Client: What is the target?

Consultant: TrmJ, a methyltransferase that modifies ribose in tRNA. The site is a mostly helical, largely hydrophobic surface, bordered by loops.

Client: Here is the target sequence, possibly a single domain: MGENIGATARVMSNFGCCNLRIVNPRDGWPNQKALEMAVHGKFVVEQAEIFQDIRSAIADISYLIATTANTRYLAKTVNGPSDSVQKIAQHLDSKHSIGLMFGRERSGLTNEEISFADEIVRIRTSRINPSLNLAQAVCIILYELSKLDQSNTNEFNLTQKATQAEISYLIKHLESELDAANFFQVPEKKEGMMQNIRNIIMRMHPHSQDVRTLRGIIKAIRKNGT

And the starting minibinder: SDEEKLATLRGKARVILDLLRRTDDVSVAIILAIKFFMVVREARRIGGSEALADLRALYPEDSSSDSDPRRERYRAAVEAILDALA

Predicted starting complex, target first:
């Protein structure tokens, strides 16, 4: 794992990128092998922000893109690298944060982790060797980003886009009220049902005002439903 | 086409509102209200204030005090959604 992080940092430095966030690194942190593998990318490793969980790592992100080959069970927009990069380019001048999320080398992203994303980028590979090394996946995406030289019209007002923290608060509020109303009659299915609900909300691409309005609606329904 | 999309959304709204009038289940009502919010938001995006007026007409104000109060239980939430997205 440390070697893969170091290789990723090197790739990031090759493309002038320095904002690396690492969630619960398996081999601990600081990691000497990551520093050694980074070579001229040591700056990226040294500035890396370490988080214990994904929720804290993405809390300030307004538009989150997941990379995965596995799109079963989730109804999210799936784009190739070039199409997804064009959406990122539309929002590069925004005050809102855009995040690229990469999974574990062998297992990728979990369904819960994918449920946080606004969209999925799928890198097509051969059937003979369908998995990519983490640094290779990062390199492909950053290369597509390096090709951008045009601005596109903003399809929606990203400056008002809700952050992951705002959306998570809405989801927690909704979960609590559904629990209180005995919606989850089969407890083993609750986690999957909440992931599906998050996916529904994320497809709407909610603004901060949408989140506030939805929380008010939940309160109003609860008040009048007793 | 936009007209076809708006007609579909109006149909969805009609079903959701009918279900809201019939349900005693708070959790069902919450899910239905979220779905209604999504329908209204999309209709406003496509057809503006005229589309919202069409949706508001699906849930006319009942001036009769004789109506079943359970059928009006979630009117405040429905009106709040329509007002918020106007």
């Amino acid at each position: 794992m440390g070697e893969n992080i170091g290789a990723t940092a090197r790739v990031m430095s090759n493309f002038g990128c320095c904002n690396l966030r690492i969630v619960n690194p398996r081999d601990g942190w600081p990691n000497q092998k990551a520093l050694e593998m980074a070579v001229h990318g040591k700056f990226v490793v040294e500035q890396a922000e370490i988080f214990q969980d994904i929720r804290s790592a993405i809390a300030d992100i307004s538009y989150l893109i997941a990379t995965t080959a596995n799109t079963r069970y989730l109804a999210k927009t799936v784009n190739g690298p070039s199409d997804s990069v064009q959406k990122i380019a539309q929002h590069l001048d925004s005050k809102h944060s855009i995040g690229l999320m990469f999974g574990r080398e062998r297992s990728g992203l979990t369904n819960e982790e994918i449920s946080f994303a606004d969209e999925i980028v799928r890198i097509r590979t051969s059937r003979i060797n369908p998995s990519l090394n983490l640094a290779q996946a990062v390199c492909i995406i950053l290369y597509e980003l390096s090709k951008l030289d045009q601005s596109n019209t903003n399809e929606f007002n990203l400056t008002q886009k809700a952050t992951q923290a705002e959306i998570s608060y809405l989801i927690k509020h909704l979960e609590s009220e559904l629990d209180a109303a005995n919606f989850f009659q089969v407890p083993e299915k609750k986690e999957g049902m909440m992931q599906n609900i998050r996916n529904i909300i994320m497809r709407m691409h909610p603004h901060s005002q949408d989140v506030r309005t939805l929380r008010g609606i939940i309160k109003a329904i609860r008040k009048n439903g007793t | 086409s936009d007209e076809e999309k708006l007609a579909t959304l109006r149909g969805k709204a009609r079903v959701i509102l009918d279900l809201l009038r019939r349900t005693d289940d708070v959790s069902v009502a919450i899910i239905l209200a979220i779905k209604f919010f999504m329908v209204v938001r999309e209709a406003r995006r496509i057809g503006g204030s005229e589309a919202l007026a069409d949706l508001r007409a699906l849930y006319p104000e009942d001036s009769s005090s004789d109506s079943d109060p359970r059928r009006e239980r979630y009117r405040a939430a429905v009106e709040a959604i329509l007002d918020a997205l106007a």

Consultant: The binder presents helices 2 and 4 to the site. Residues numbered up to 86 here are the binder's, and those above 170 are the target's. All structures and binding effects, however plausible, are predictions rather than measurements. Each variant is compared with the template, the best design so far.

Client: In helix 2, I34 touches L174, while F37 lies against M204, D210, T213 and L214. In helix 4, R73 meets N224 and A84 grazes T213. How do I34→F, F37→L, R73→L and A84→Q change affinity?

Consultant: They probably lower it greatly, and no reliable pose emerges. Leucine may cover less of F37's patch, but the mutations cannot be judged separately.

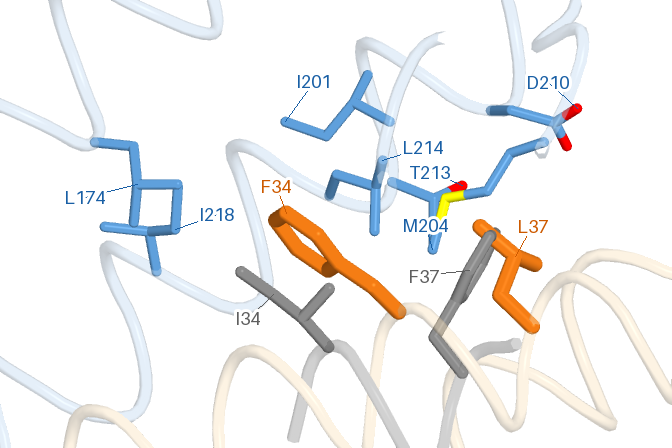
F37→L and I34→F near L174, M204 and L214, with old side chains gray, new ones orange and target residues blue. Each close-up shows one of several predicted models, with close polar atoms joined by dashes; the discussion ignores those that don't recur across predictions.

Client: V26 contacts A181 and G225, A29 brushes I221, and I81, in helix 4, rests on I217. With V26→I, A29→G, F37→G and I81→F, does the variant bind more tightly?

Consultant: No, far less tightly by prediction, with no trustworthy placement. Glycine removes the ring at 37 and tends to destabilize helices; either could contribute.

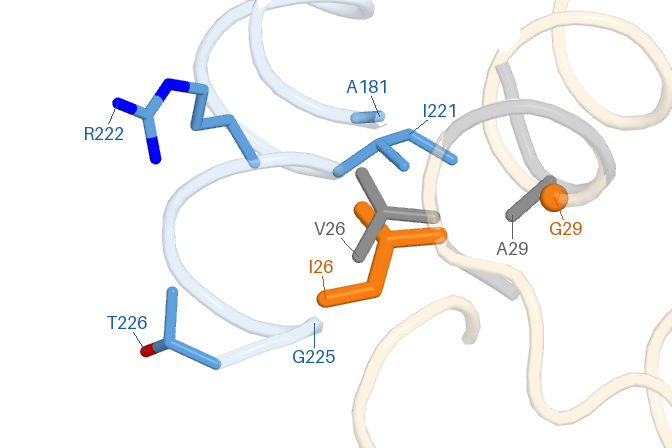
V26→I and A29→G near A181, I221 and G225, overlaid on the template's pose.

Client: A33 sits against I221. With A33→M and F37→A, does the binder become less sticky?

Consultant: Yes, much less sticky in the model, and its position is uncertain. Alanine may leave a cavity, while methionine may crowd I221.

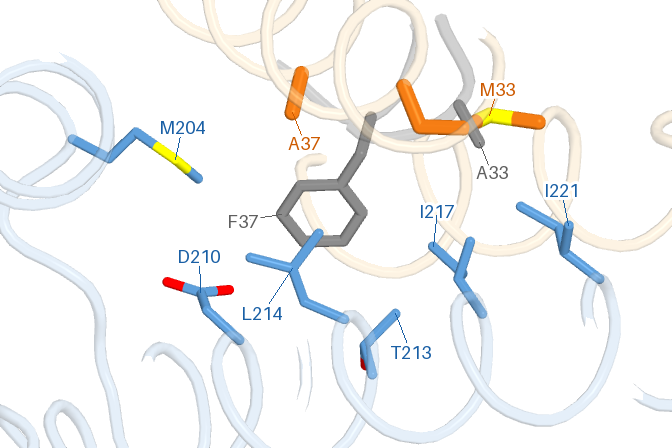
F37→A and A33→M near L214, I217 and I221.

Client: I30 nestles against I218 and I221. Is I30→V with F37→Y an upgrade?

Consultant: No, a predicted downgrade, without a dependable pose. Tyrosine keeps the ring, but its hydroxyl may not fit, or the shorter valine may lose hydrophobic contact.

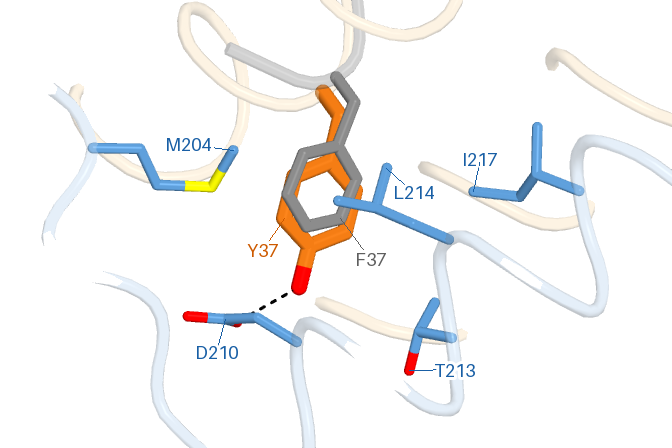
F37→Y near M204, D210 and L214.

Client: Helix 2's R41 forms a salt bridge with D210 and hydrogen-bonds to the backbone of M204 and H205. Loop residue D25 skims A181. Does combining D25→E, A33→K, R41→M and A84→I enhance affinity?

Consultant: No, computed affinity is sharply diminished, and docking is unresolved. Methionine cannot replace arginine's polar bonds, and lysine brings charge toward hydrophobic I221, so either is suspect.

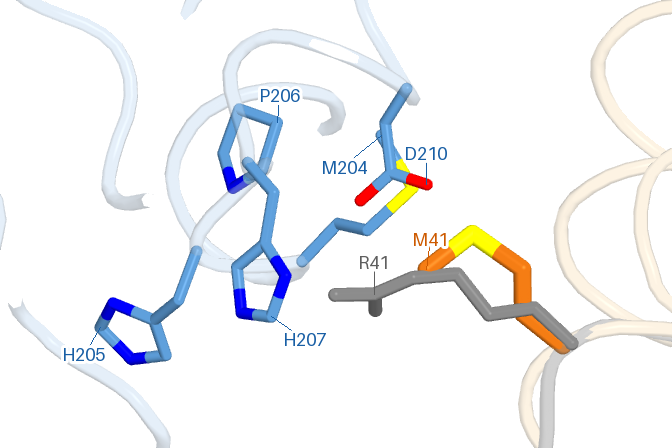
R41→M near M204, H205 and D210, overlaid on the template's pose.

Client: How does V26→I alone, beside A181 and G225, change affinity?

Consultant: It probably leaves it about unchanged. Isoleucine keeps G225 but loses A181, so the extra carbon seems to buy nothing. The starting design remains the template.

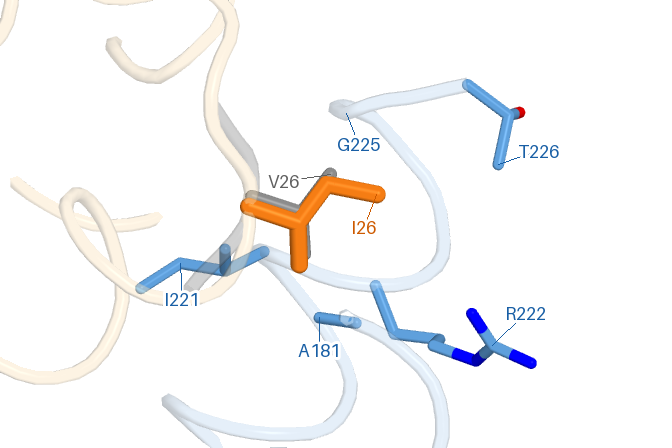
V26→I near A181 and G225.

Client: Does a variant with I34→V, R41→D, R73→Y and I81→A, facing L174, D210, N224 and I217 respectively, bind more tightly?

Consultant: No, it is expected to bind far less tightly, and lacks a credible pose. Aspartate would repel D210 where arginine attracts it, though the other mutations may matter too.

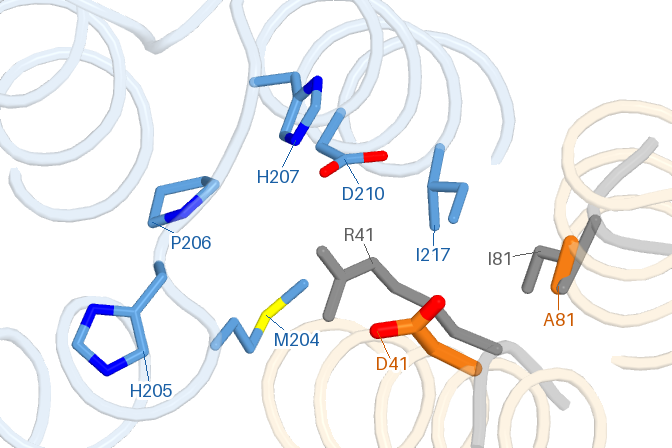
R41→D and I81→A near D210 and I217.

Client: M38, in helix 2, touches I200 and M204. In helix 4, Y74 and A77 meet I221, and Y74 also reaches G225. Do A33→L, M38→I, Y74→H and A77→F make the binder less sticky?

Consultant: Yes, less sticky by prediction, with no clear binding mode. Enlarging both alanines beside I221 may overfill that space.

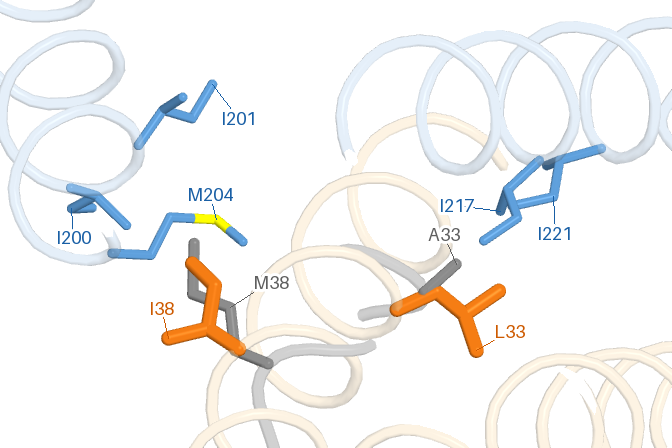
M38→I and A33→L near I200, M204 and I221.

Client: Is A29→M, near I221, together with R41→H, opposite D210, an upgrade?

Consultant: No, a large modelled downgrade, with no settled pose. Histidine is shorter than arginine and mostly neutral, so it likely forfeits the salt bridge. Methionine's part is unknown.

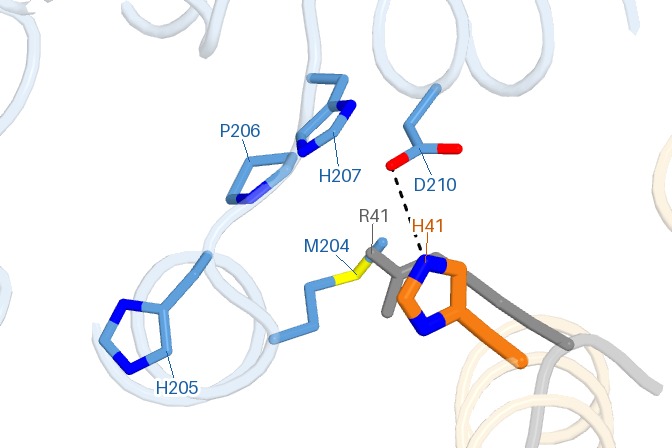
R41→H near M204, H205 and D210.

Client: S27 touches the loop residue F183, and V78 has no lasting target contact. Do S27→A, F37→H, M38→F and V78→I enhance affinity?

Consultant: No, predicted affinity is comparable, so the template stays. H37 hydrogen-bonds to D210 and retains T213 and L214, while F38 covers M204 and L214. I34 also reaches L214, A27 still meets F183, and I78 stays uninvolved. A polar ring seems compatible with this boundary between charged and hydrophobic surface.

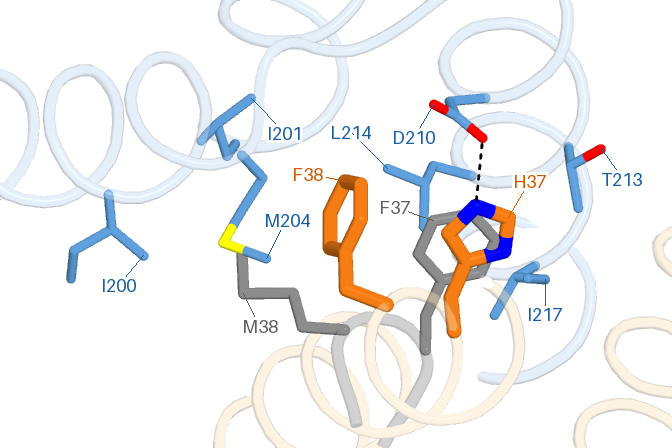
F37→H and M38→F near M204, D210 and L214.

Client: How do I30→V, A33→V, F37→I and M38→W, along helix 2's contacts with I221, L214 and M204, change affinity?

Consultant: They probably lower it steeply, and the complex is poorly defined. Branched isoleucine may be a poor substitute for a flat ring, and tryptophan may be too bulky.

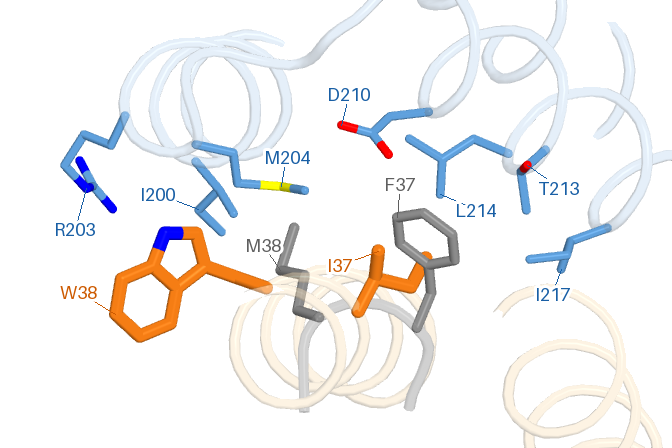
F37→I and M38→W near I200, M204 and L214.

Client: I30, Y74 and A77 surround I221, and A84 lies near T213. Does the variant with I30→V, Y74→F, A77→L and A84→V bind more tightly?

Consultant: No, much less tightly in the model, with no convincing pose despite intact F37 and R41. Every variant carrying I30→V so far fares worse, hinting that its reach matters, but it never appears alone.

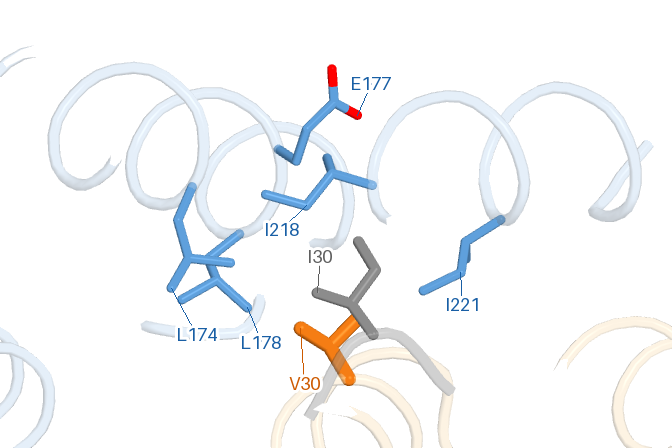
I30→V near L174, I218 and I221.

Client: F37 and R41 both contact M204 and D210. With F37→M and R41→Y, is the binder less sticky?

Consultant: Yes, it is expected to be far less sticky, and cannot be placed reliably. Losing both the ring at 37 and the charge at 41 plausibly undoes this end of the interface.

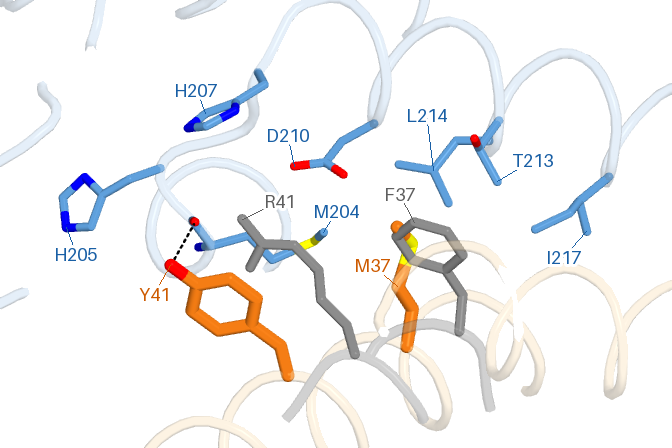
F37→M and R41→Y near M204, D210 and L214.

Client: Helix 4's A80 makes no consistent target contact. Is A80→I with V26→I, F37→H and M38→F an upgrade?

Consultant: Yes, a predicted upgrade, and all four mutations enter the template. I80 reaches I217, as do A33 and A77, although Y74 loses G225. H37 again bonds to D210, F38 covers M204 and L214, and I34 gains L214. The other three mutations appear in earlier neutral variants, so burying I217 is an attractive explanation, but A80→I is not isolated.

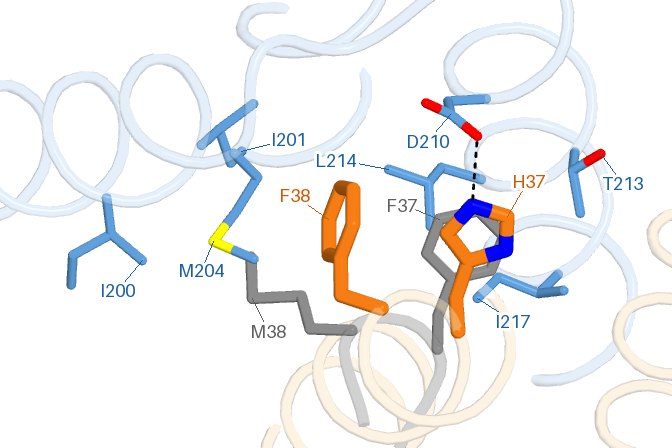
F37→H and M38→F near M204, D210, T213 and L214.

Client: I31, in helix 2, has no stable contact with the target. Does I31→L enhance affinity over this template?

Consultant: Yes, computed affinity is greatly enhanced, and the mutation is kept. L31 now lies against F183. Leucine branches farther from the backbone than isoleucine, which may let it reach that aromatic ring, and it also suits helices better. Here a single mutation earns the credit.

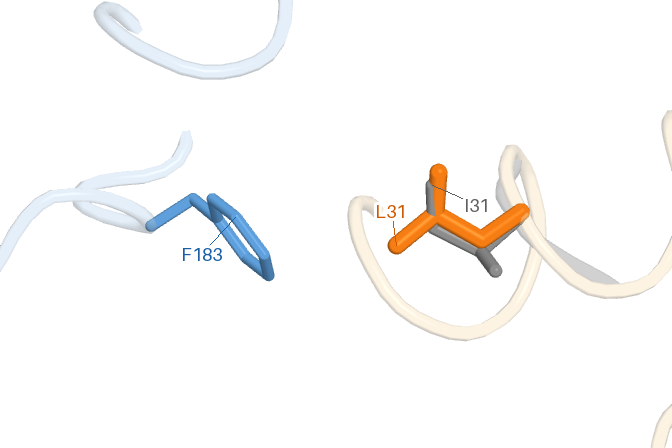
I31→L near F183.

Client: A33 now only brushes I217 and I221. How does A33→H change affinity?

Consultant: It probably lowers it, so alanine stays. H33 presses on both isoleucines, and R73 gains I221 and K223. However, I26 loses G225, A29 loses I221 and I30 loses I218. The larger residue seems to displace its neighbors, consistent with the poorer predictions for every variant that enlarges position 33.

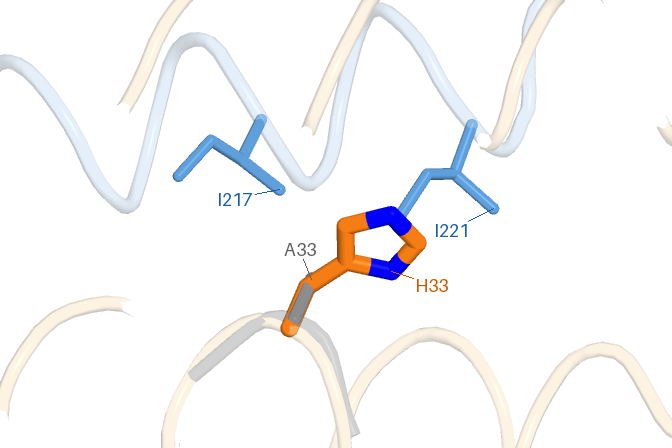
A33→H near I217 and I221.

Client: S27 still contacts F183, and I81 contacts I217. Does the S27→G and I81→A variant bind more tightly?

Consultant: Yes, more tightly by prediction, and it becomes the template. G27 only grazes L178, A181 and F183, and A81 skims T213 and I217. I26 and I30 gain R222, and R73 hydrogen-bonds to I221's backbone. Meanwhile I26 loses G225, R73 loses N224, and A84 loses a backbone hydrogen bond with Q209. Smaller side chains may let the helices settle differently, though neither mutation is isolated. I81→A also appears in the poorly predicted variant with R41→D, so its companions seem to matter.

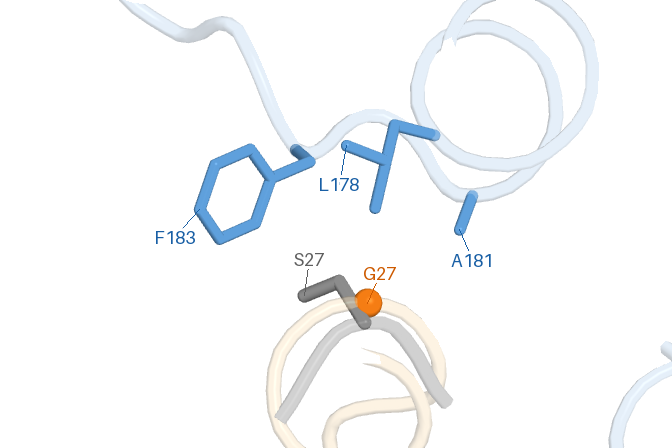
S27→G near L178, A181 and F183.

Client: Which design is best overall?

Consultant: That one, carrying V26→I, S27→G, I31→L, F37→H, M38→F, A80→I and I81→A. It is predicted to bind far better than the start, with a confidently modelled interface.

Its sequence is: SDEEKLATLRGKARVILDLLRRTDDIGVAILLAIKFHFVVREARRIGGSEALADLRALYPEDSSSDSDPRRERYRAAVEIALDALA

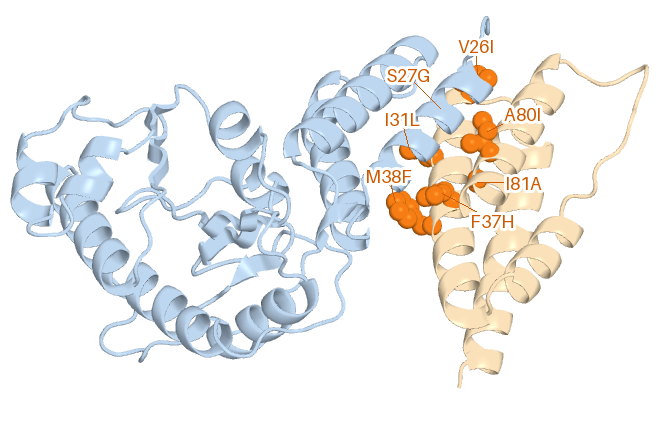
The final complex, with the target pale blue, the binder pale orange and side chains that differ from the start as orange spheres.

Client: What does this target want from a binder?

Consultant: The predictions favor a hydrophobic face with a polar anchor at one end. On helix 2, L31 meets L174 and F183, the clearest individual gain. I26 and I30 cover I221 and R222, I34 spans L174 and L214, and F38 covers M204 and L214. The anchor is R41, pairing with D210 and bonding to M204's backbone, beside a ring at 37, either phenylalanine or histidine accompanied by F38. On helix 4, R73 and Y74 engage I221, and I80 covers I217.

They also favor small residues at 29, 33 and 77 around I221, and at 27 and 81 in combination. They disfavor enlarging 33, replacing R41, putting a non-aromatic residue at 37 and shortening I30. Only the first of those cautions has support from a single mutation; the rest are inferred from combinations.